Q: What is the target, and where does the binder sit?

A: It is tRNA 2-thiouridine synthesizing protein A from Actinomycetes. The binder, an antibody Fv, covers a site of largely hydrophobic helical surfaces flanked by charged loops. All structures and binding changes here are computational predictions, not observations.

Q: Here are the sequences, with numbering running sequentially along each chain.

Target: MSPVVLDGGDRRCVLLLIELRKLTTTLPGGAVVHLIATDPAAPIDLPAWCHLTGHEYLGPVDGHDRPAYGVRVTAGATVTRADRPWHRSDV

Starting binder: VH: QVQLQQSGAELVRAGSSVKMSCKASGYISKYNEDNWVKQRPGQGLEWIGYINSDNGIISYNEKFKGKTTLTVDRSSSTAYMQLRSLTSEDAAVYFCARFNVEVDDEGWIKTWSWGQGTTLTVSS VL: DIQMTQTTSSLSASLGDRVTISCRASQDIENYLNWYQQKPDGTVKLLIYYASKLASGVPSRFSGSGSGTDYSLTISNLEHEDIATYFCQQFITNPLTFGGGTKLEIK

Folding the sequences together gives this model.
Amino acid sequence: MSPVVLDGGDRRCVLLLIELRKLTTTLPGGAVVHLIATDPAAPIDLPAWCHLTGHEYLGPVDGHDRPAYGVRVTAGATVTRADRPWHRSDV
Amino acid sequence: QVQLQQSGAELVRAGSSVKMSCKASGYISKYNEDNWVKQRPGQGLEWIGYINSDNGIISYNEKFKGKTTLTVDRSSSTAYMQLRSLTSEDAAVYFCARFNVEVDDEGWIKTWSWGQGTTLTVSS
Amino acid sequence: DIQMTQTTSSLSASLGDRVTISCRASQDIENYLNWYQQKPDGTVKLLIYYASKLASGVPSRFSGSGSGTDYSLTISNLEHEDIATYFCQQFITNPLTFGGGTKLEIK
């Protein structure tokens, strides 16, 4: 199963979390996303976001020419709000 | 809506330091970037940097590294900017601006709330 | 760093006119662009975010358009309160950068 690559480039991490939320809602459980991100906030915000949503943070990953981080999609994970990556989407 | 109140005008001697503040009130999101922007008389706007009090990340425009120190007091919702080794080039109005992300019917709204500005005058 | 260029530094128009202010980025900024209004007293407010979305409380006579590297702010039915300097700003990458501003005067 090939990872889905989200090339965040130099984009600010807060923008990437919004895109990651959108992407993960389209993916099945067990899918792996490699997020390319140069923003130094990424290795701090991604684990926190994964903890909040229930997705699995895989840590830094190899195979890219820039820093990249892995996320494994968890089926039934709580989707964050589009405007607040740190907030759960409660009923 | 976040409201930002900045500290009053400053007149400071060249070579010294100054510290100005930006107090936030109203709606407070979990993810806040408190940005600082410089505007010299008759000039455009220059981004100095931001501090995110939630994750501890500080990002400086390279031009302002060594000149500025950004800090935040979470308990009072107040961001601070210190400028050191003042010269006439530092005389300007300094704005704080808070970046927030909110949801609308199309999935997101990006908002920027601006303080009223702090005028810095530098004397010889 | 992404350079933001507003080639028109000042603009004069009449009440009721429609004006368009242009902004060009040195690279694709994917609509991560804001428009700000700075009144003569120095106060700044957001008009348009994400290239085309109207900020809360802003009259509908303001609109934004564009994509990629080329963006525009359009103001229709100019009013006296529209006397201001207008700045574009990209927020896709650090450092955040602004256009040089376009000062609007009304005859």

Taking the best design so far as the parent sequence each time, what's the binding verdict on light F91W with light I92D?

A: Unfavorable: much weaker predicted binding. In the parent sequence, light F91 rests against target L15, while light I92 touches target R11 and shares a backbone hydrogen bond with target R12. The variant cannot be placed reliably, and neither mutation can be blamed separately.

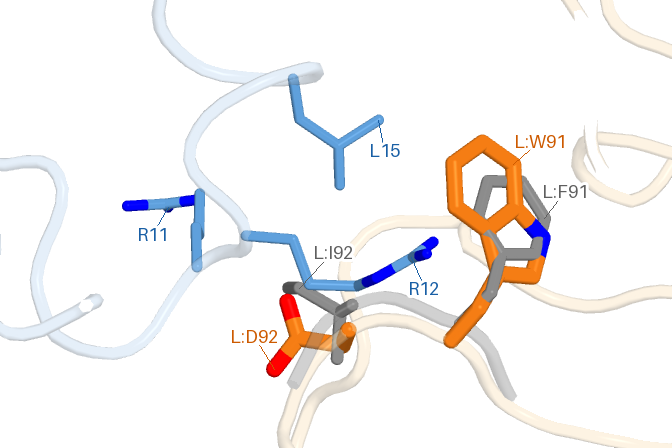
Light F91W and I92D overlaid on the parent pose near target R11, R12 and L15, with old side chains gray, new ones orange and target residues blue. In every panel, a dashed line is a polar contact in that particular model; some don't hold up in repeat predictions, and the text doesn't count them.

Q: Does heavy E33I make this a weaker binder?

A: Yes, far weaker in the prediction. Heavy E33 forms a salt bridge with target R12. Isoleucine cannot pair with that positive charge, which probably explains why no dependable pose remains.

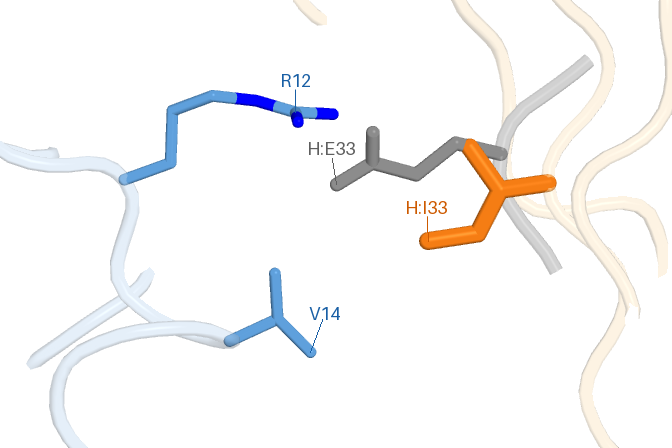
Heavy E33I overlaid on the parent pose near target R12 and V14.

Q: How do heavy K30D, heavy N55F and light F91I together affect recognition?

A: Predicted recognition improves, and this becomes the parent sequence. Heavy D30 keeps the contact with target H87. Heavy 55 trades a hydrogen bond to target D45 for nonpolar contact with target A48, and light 91 leaves target L15 for a backbone hydrogen bond to target R12. The pose shifts, bringing heavy I109 against target I18 and light N94 against target R12. No single mutation can take the credit.

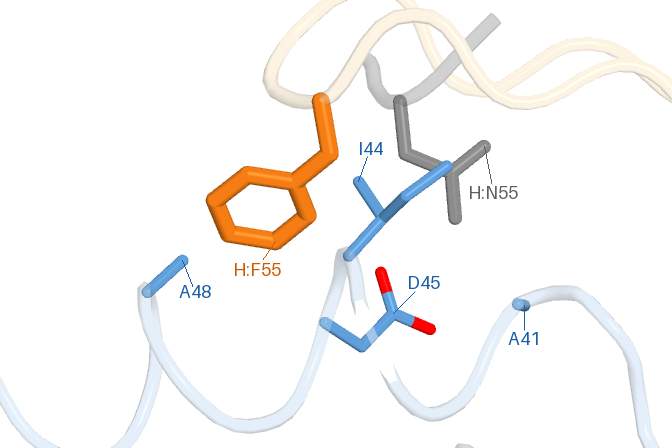
Heavy N55F beside target A41, I44, D45 and A48.

Q: What's the verdict on light I92E?

A: Unfavorable: modelled binding is much weaker. Isoleucine lies against target R11, its backbone bonded to target R12. Glutamate would seem to suit those arginines, yet the variant has no trustworthy placement. The contacts don't explain why.

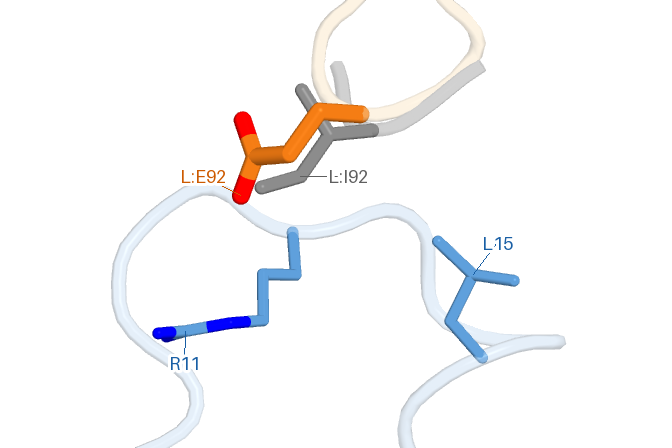
Light I92E overlaid on the parent pose near target R11 and L15.

Q: Does light E30Q weaken binding?

A: Yes, a large loss is predicted, with the pose left uncertain. Light E30 forms a salt bridge with target R11. Glutamine is similar in size but neutral, suggesting that the charge matters in this parent sequence.

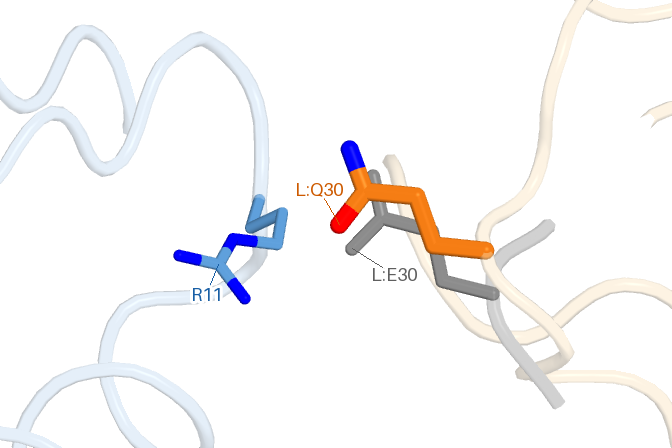
Light E30Q beside target R11.

Q: I wonder what heavy E102G does to recognition.

A: Computed recognition suffers badly, and no clear pose emerges. Heavy E102 has no persistent target contact, so contacts offer no explanation. Glycine's flexibility might unsettle the CDR-H3 loop.

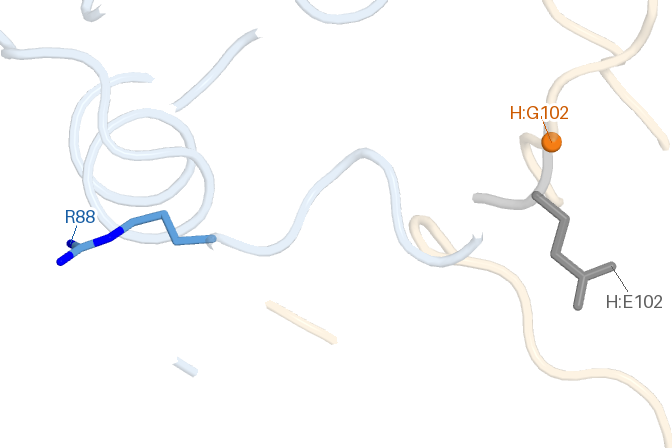
Heavy E102G with target R88.

Q: What's the binding verdict on light I92W?

A: Unfavorable: far weaker binding is expected. Isoleucine's contacts with target R11 and R12 give way to an unresolved interface. Tryptophan may be too bulky, though glutamate's result suggests that size is not the only constraint.

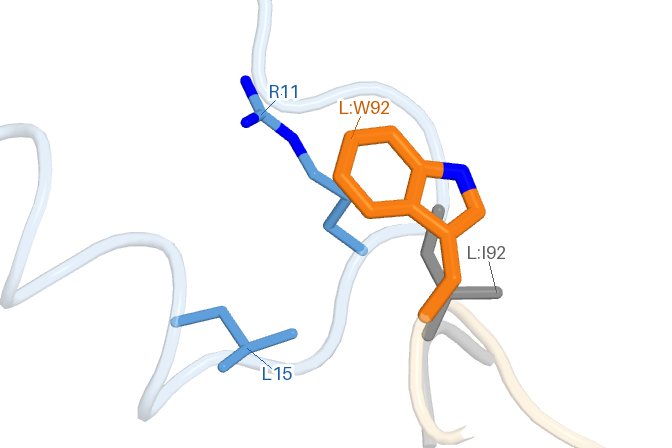
Light I92W beside target R11 and L15.

Q: Do heavy D30H, F55L and V101M make a weaker binder?

A: Yes, much weaker by prediction. In the parent sequence, heavy D30 meets target H87, heavy F55 meets target A48, and heavy V101 sits against target V14 and W86. The variant lacks a reliable pose. Altered shapes may spoil the fit, but their effects cannot be separated.

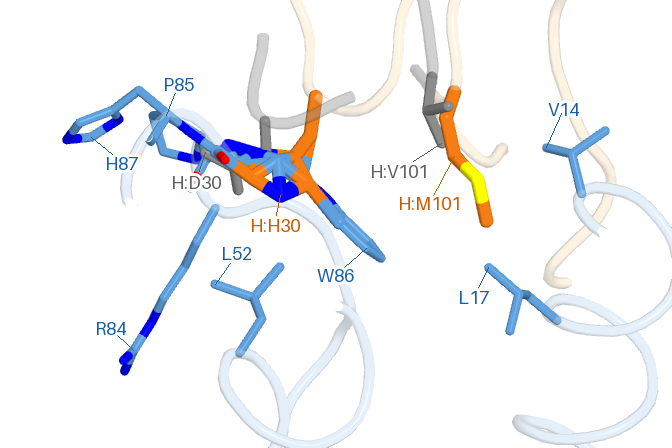
Heavy V101M and D30H among target residues including V14, W86 and H87.

Q: How does recognition respond to heavy I57R with light I92E?

A: It is predicted to improve, and both mutations enter the parent sequence. Heavy R57 retains isoleucine's contacts with target A41 and I44 and adds a salt bridge to target D45. Light E92 keeps the contact with target R11 and the backbone bond to target R12, adding a salt bridge to the former. Heavy F55 also reaches target D45, and light Y32 reaches target R11.

Since light I92E alone fares badly, heavy I57R appears to make the difference, perhaps by securing a pose in which both charges find partners.

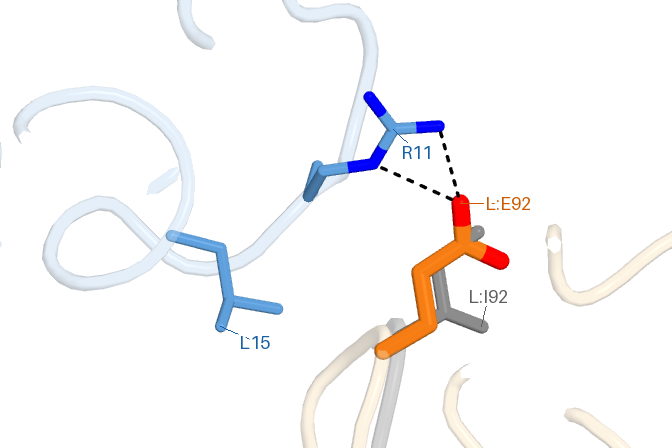
Light I92E beside target R11 and L15.

Q: What's the verdict on heavy Y31G?

A: Unfavorable: computed binding falls sharply. The tyrosine ring lies against target V14 and W86, whereas glycine only grazes the latter. Heavy S29 picks up target H87, but heavy F55 loses target D45. Uncovering the hydrophobic patch is the likely cost.

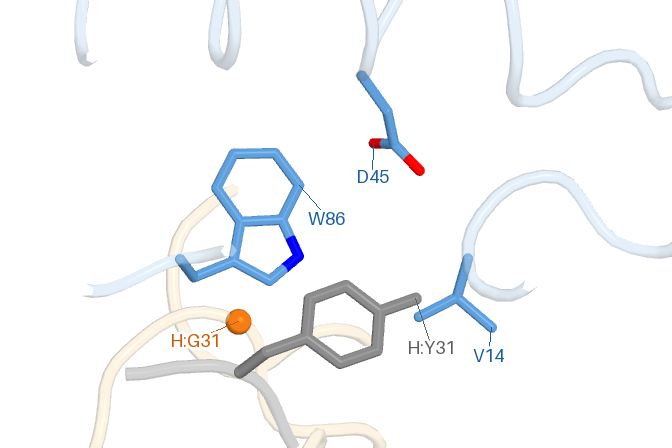
Heavy Y31G with target V14, D45 and W86.

Q: Do heavy Y31L, R57I and F99Y weaken binding?

A: Yes, greatly in the prediction, leaving no convincing pose. The variant removes the ring against target V14 and W86, removes the salt bridge to target D45, and adds a hydroxyl where heavy F99 brushes target R12 and V14. It also recreates the unfavorable pairing of heavy I57 with light E92, though any of the mutations could contribute.

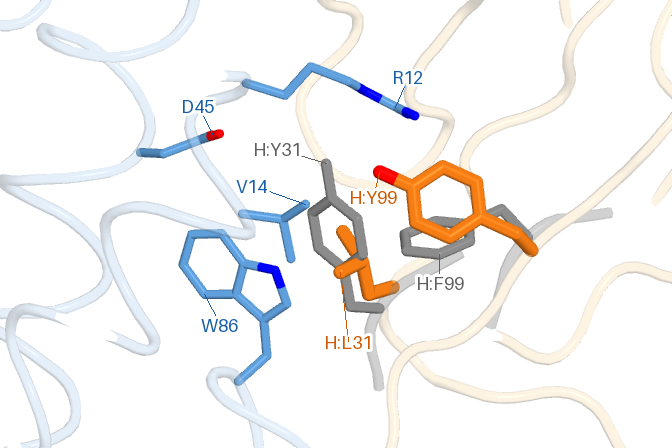
Heavy Y31L and F99Y with target R12, V14, D45 and W86.

Q: I wonder how heavy D30Q with heavy E33F affects recognition.

A: Modelled recognition suffers severely. Heavy D30 touches target H87 and heavy E33 pairs with target R12, but the variant's placement is uncertain. Losing that salt bridge is a plausible cause, as with heavy E33I, although it is not isolated here.

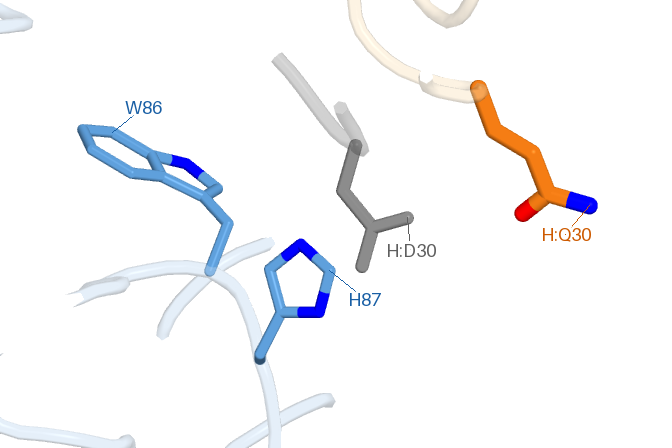
Heavy D30Q overlaid on the parent pose near target W86 and H87.

Q: What's the binding verdict on heavy Y31T with heavy V103S?

A: Unfavorable: much weaker predicted binding, with no settled pose. Heavy Y31 covers target V14 and W86. Heavy V103 lies along target A82, D83 and P85, with a backbone hydrogen bond to target D83. Small polar replacements probably cover these surfaces poorly, but each one's share is unknown.

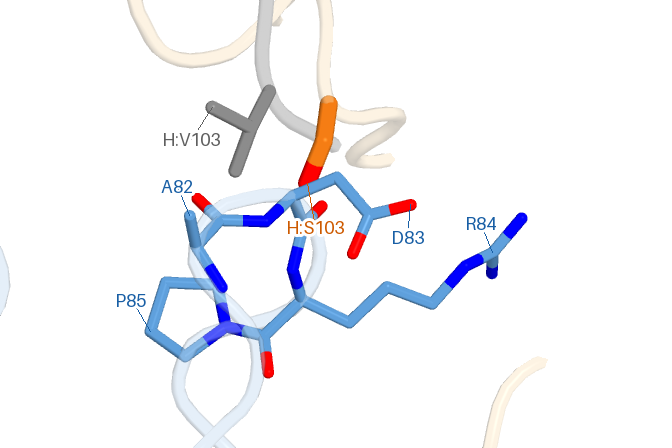
Heavy V103S overlaid on the parent pose near target A82, D83, R84 and P85.

Q: Does heavy R57S make this a weaker binder?

A: No, a stronger one is predicted, and it becomes the parent sequence. Serine still touches target A41 and I44, and replaces the salt bridge to target D45 with a hydrogen bond. Heavy D30 gains a salt bridge to target R84, and heavy F55 reaches target L52. Meanwhile, heavy Y27 loses its hydrogen bond to target R84, and heavy V103 lets go of target D83. Heavy 57 seems to benefit from a hydrogen bond donor, which isoleucine's side chain lacks, without needing a charge.

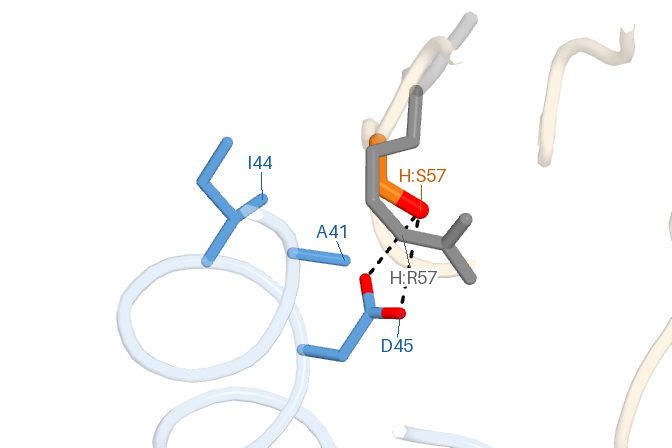
Heavy R57S beside target A41, I44 and D45.

Q: What effect does heavy K110F have on recognition?

A: Computed recognition improves, so the mutation joins the parent sequence. Lysine makes no lasting target contact, while phenylalanine nestles against target L15 and I18. Burying those hydrophobic helix residues probably outweighs the contacts lost between heavy Y27 and target R84, and between heavy F55 and target W86.

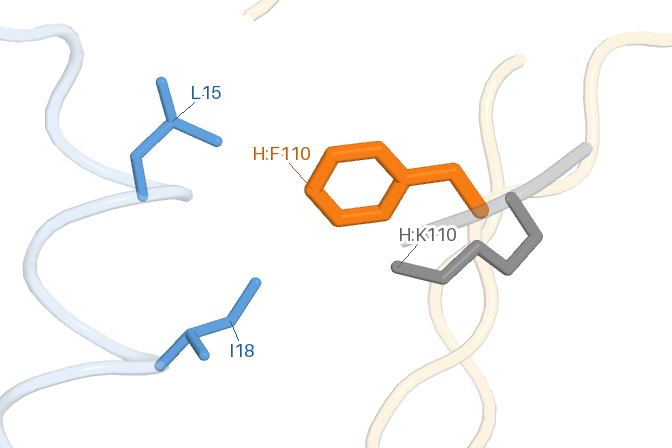
Heavy K110F beside target L15 and I18.

Q: What's the verdict on heavy F55V with light Y32W and light T93I?

A: Unfavorable: weaker predicted binding. Heavy F55 spans target D45, A48, W49 and L52, whereas valine reaches only target I44. Light 32 keeps target L15 but loses target R11, and light 93 stays against target D10. Heavy V103 regains its backbone bond to target D83, and light E30 its salt bridge to target R11. Reduced helix coverage may explain the decline, though no mutation is isolated.

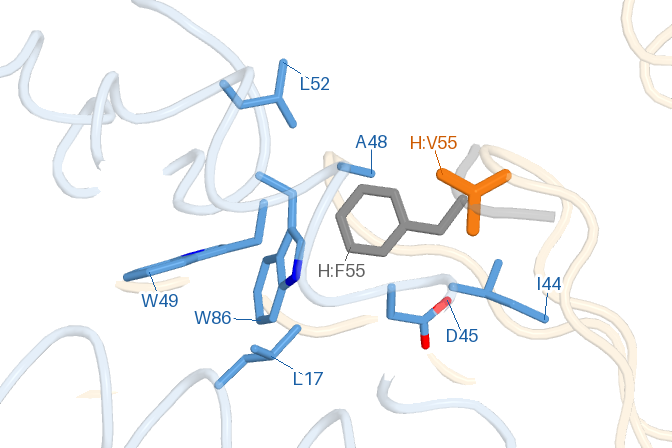
Heavy F55V among target residues including I44, D45, A48, W49 and L52.

Q: Which design is best overall?

A: The variant carrying heavy K30D, N55F, I57S and K110F with light F91I and I92E. Its predicted binding is far better than the start's, and its interface is confidently modelled.

Its sequence: VH: QVQLQQSGAELVRAGSSVKMSCKASGYISDYNEDNWVKQRPGQGLEWIGYINSDFGSISYNEKFKGKTTLTVDRSSSTAYMQLRSLTSEDAAVYFCARFNVEVDDEGWIFTWSWGQGTTLTVSS VL: DIQMTQTTSSLSASLGDRVTISCRASQDIENYLNWYQQKPDGTVKLLIYYASKLASGVPSRFSGSGSGTDYSLTISNLEHEDIATYFCQQIETNPLTFGGGTKLEIK

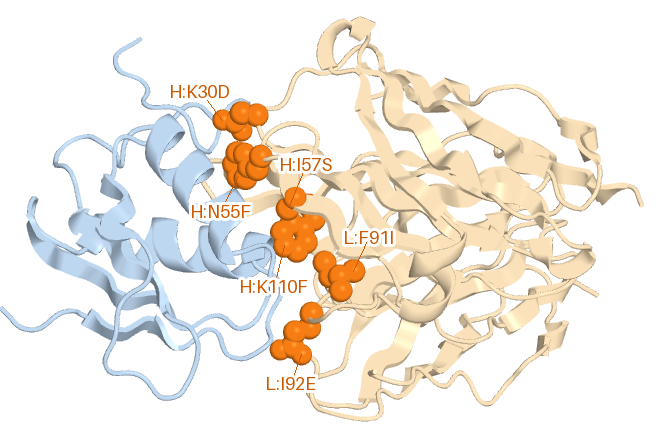
The whole final complex, with the target pale blue, the binder pale orange and side chains that differ from the start as orange spheres.

Q: What does this target want from a binder?

A: The predictions favor aromatic rings over its hydrophobic surfaces: heavy Y31 on target V14 and W86, heavy F55 along target A48, W49 and L52, and heavy F110 on target L15 and I18. Heavy V101, V103 and W108 extend that nonpolar cover.

They also favor acidic partners for the loop arginines, with heavy E33 at target R12 and light E92 at target R11, alongside backbone hydrogen bonds from light 91 and 92 to target R12. Light E92 is favored only where heavy 57 can bond to target D45, and serine does better there than arginine.

They argue against hydrophobic replacements for heavy E33, stripping the ring from heavy Y31, glycine at heavy 102, tryptophan at light 92 and neutralizing light E30, though each warning comes from particular parent sequences and may depend on the surrounding residues.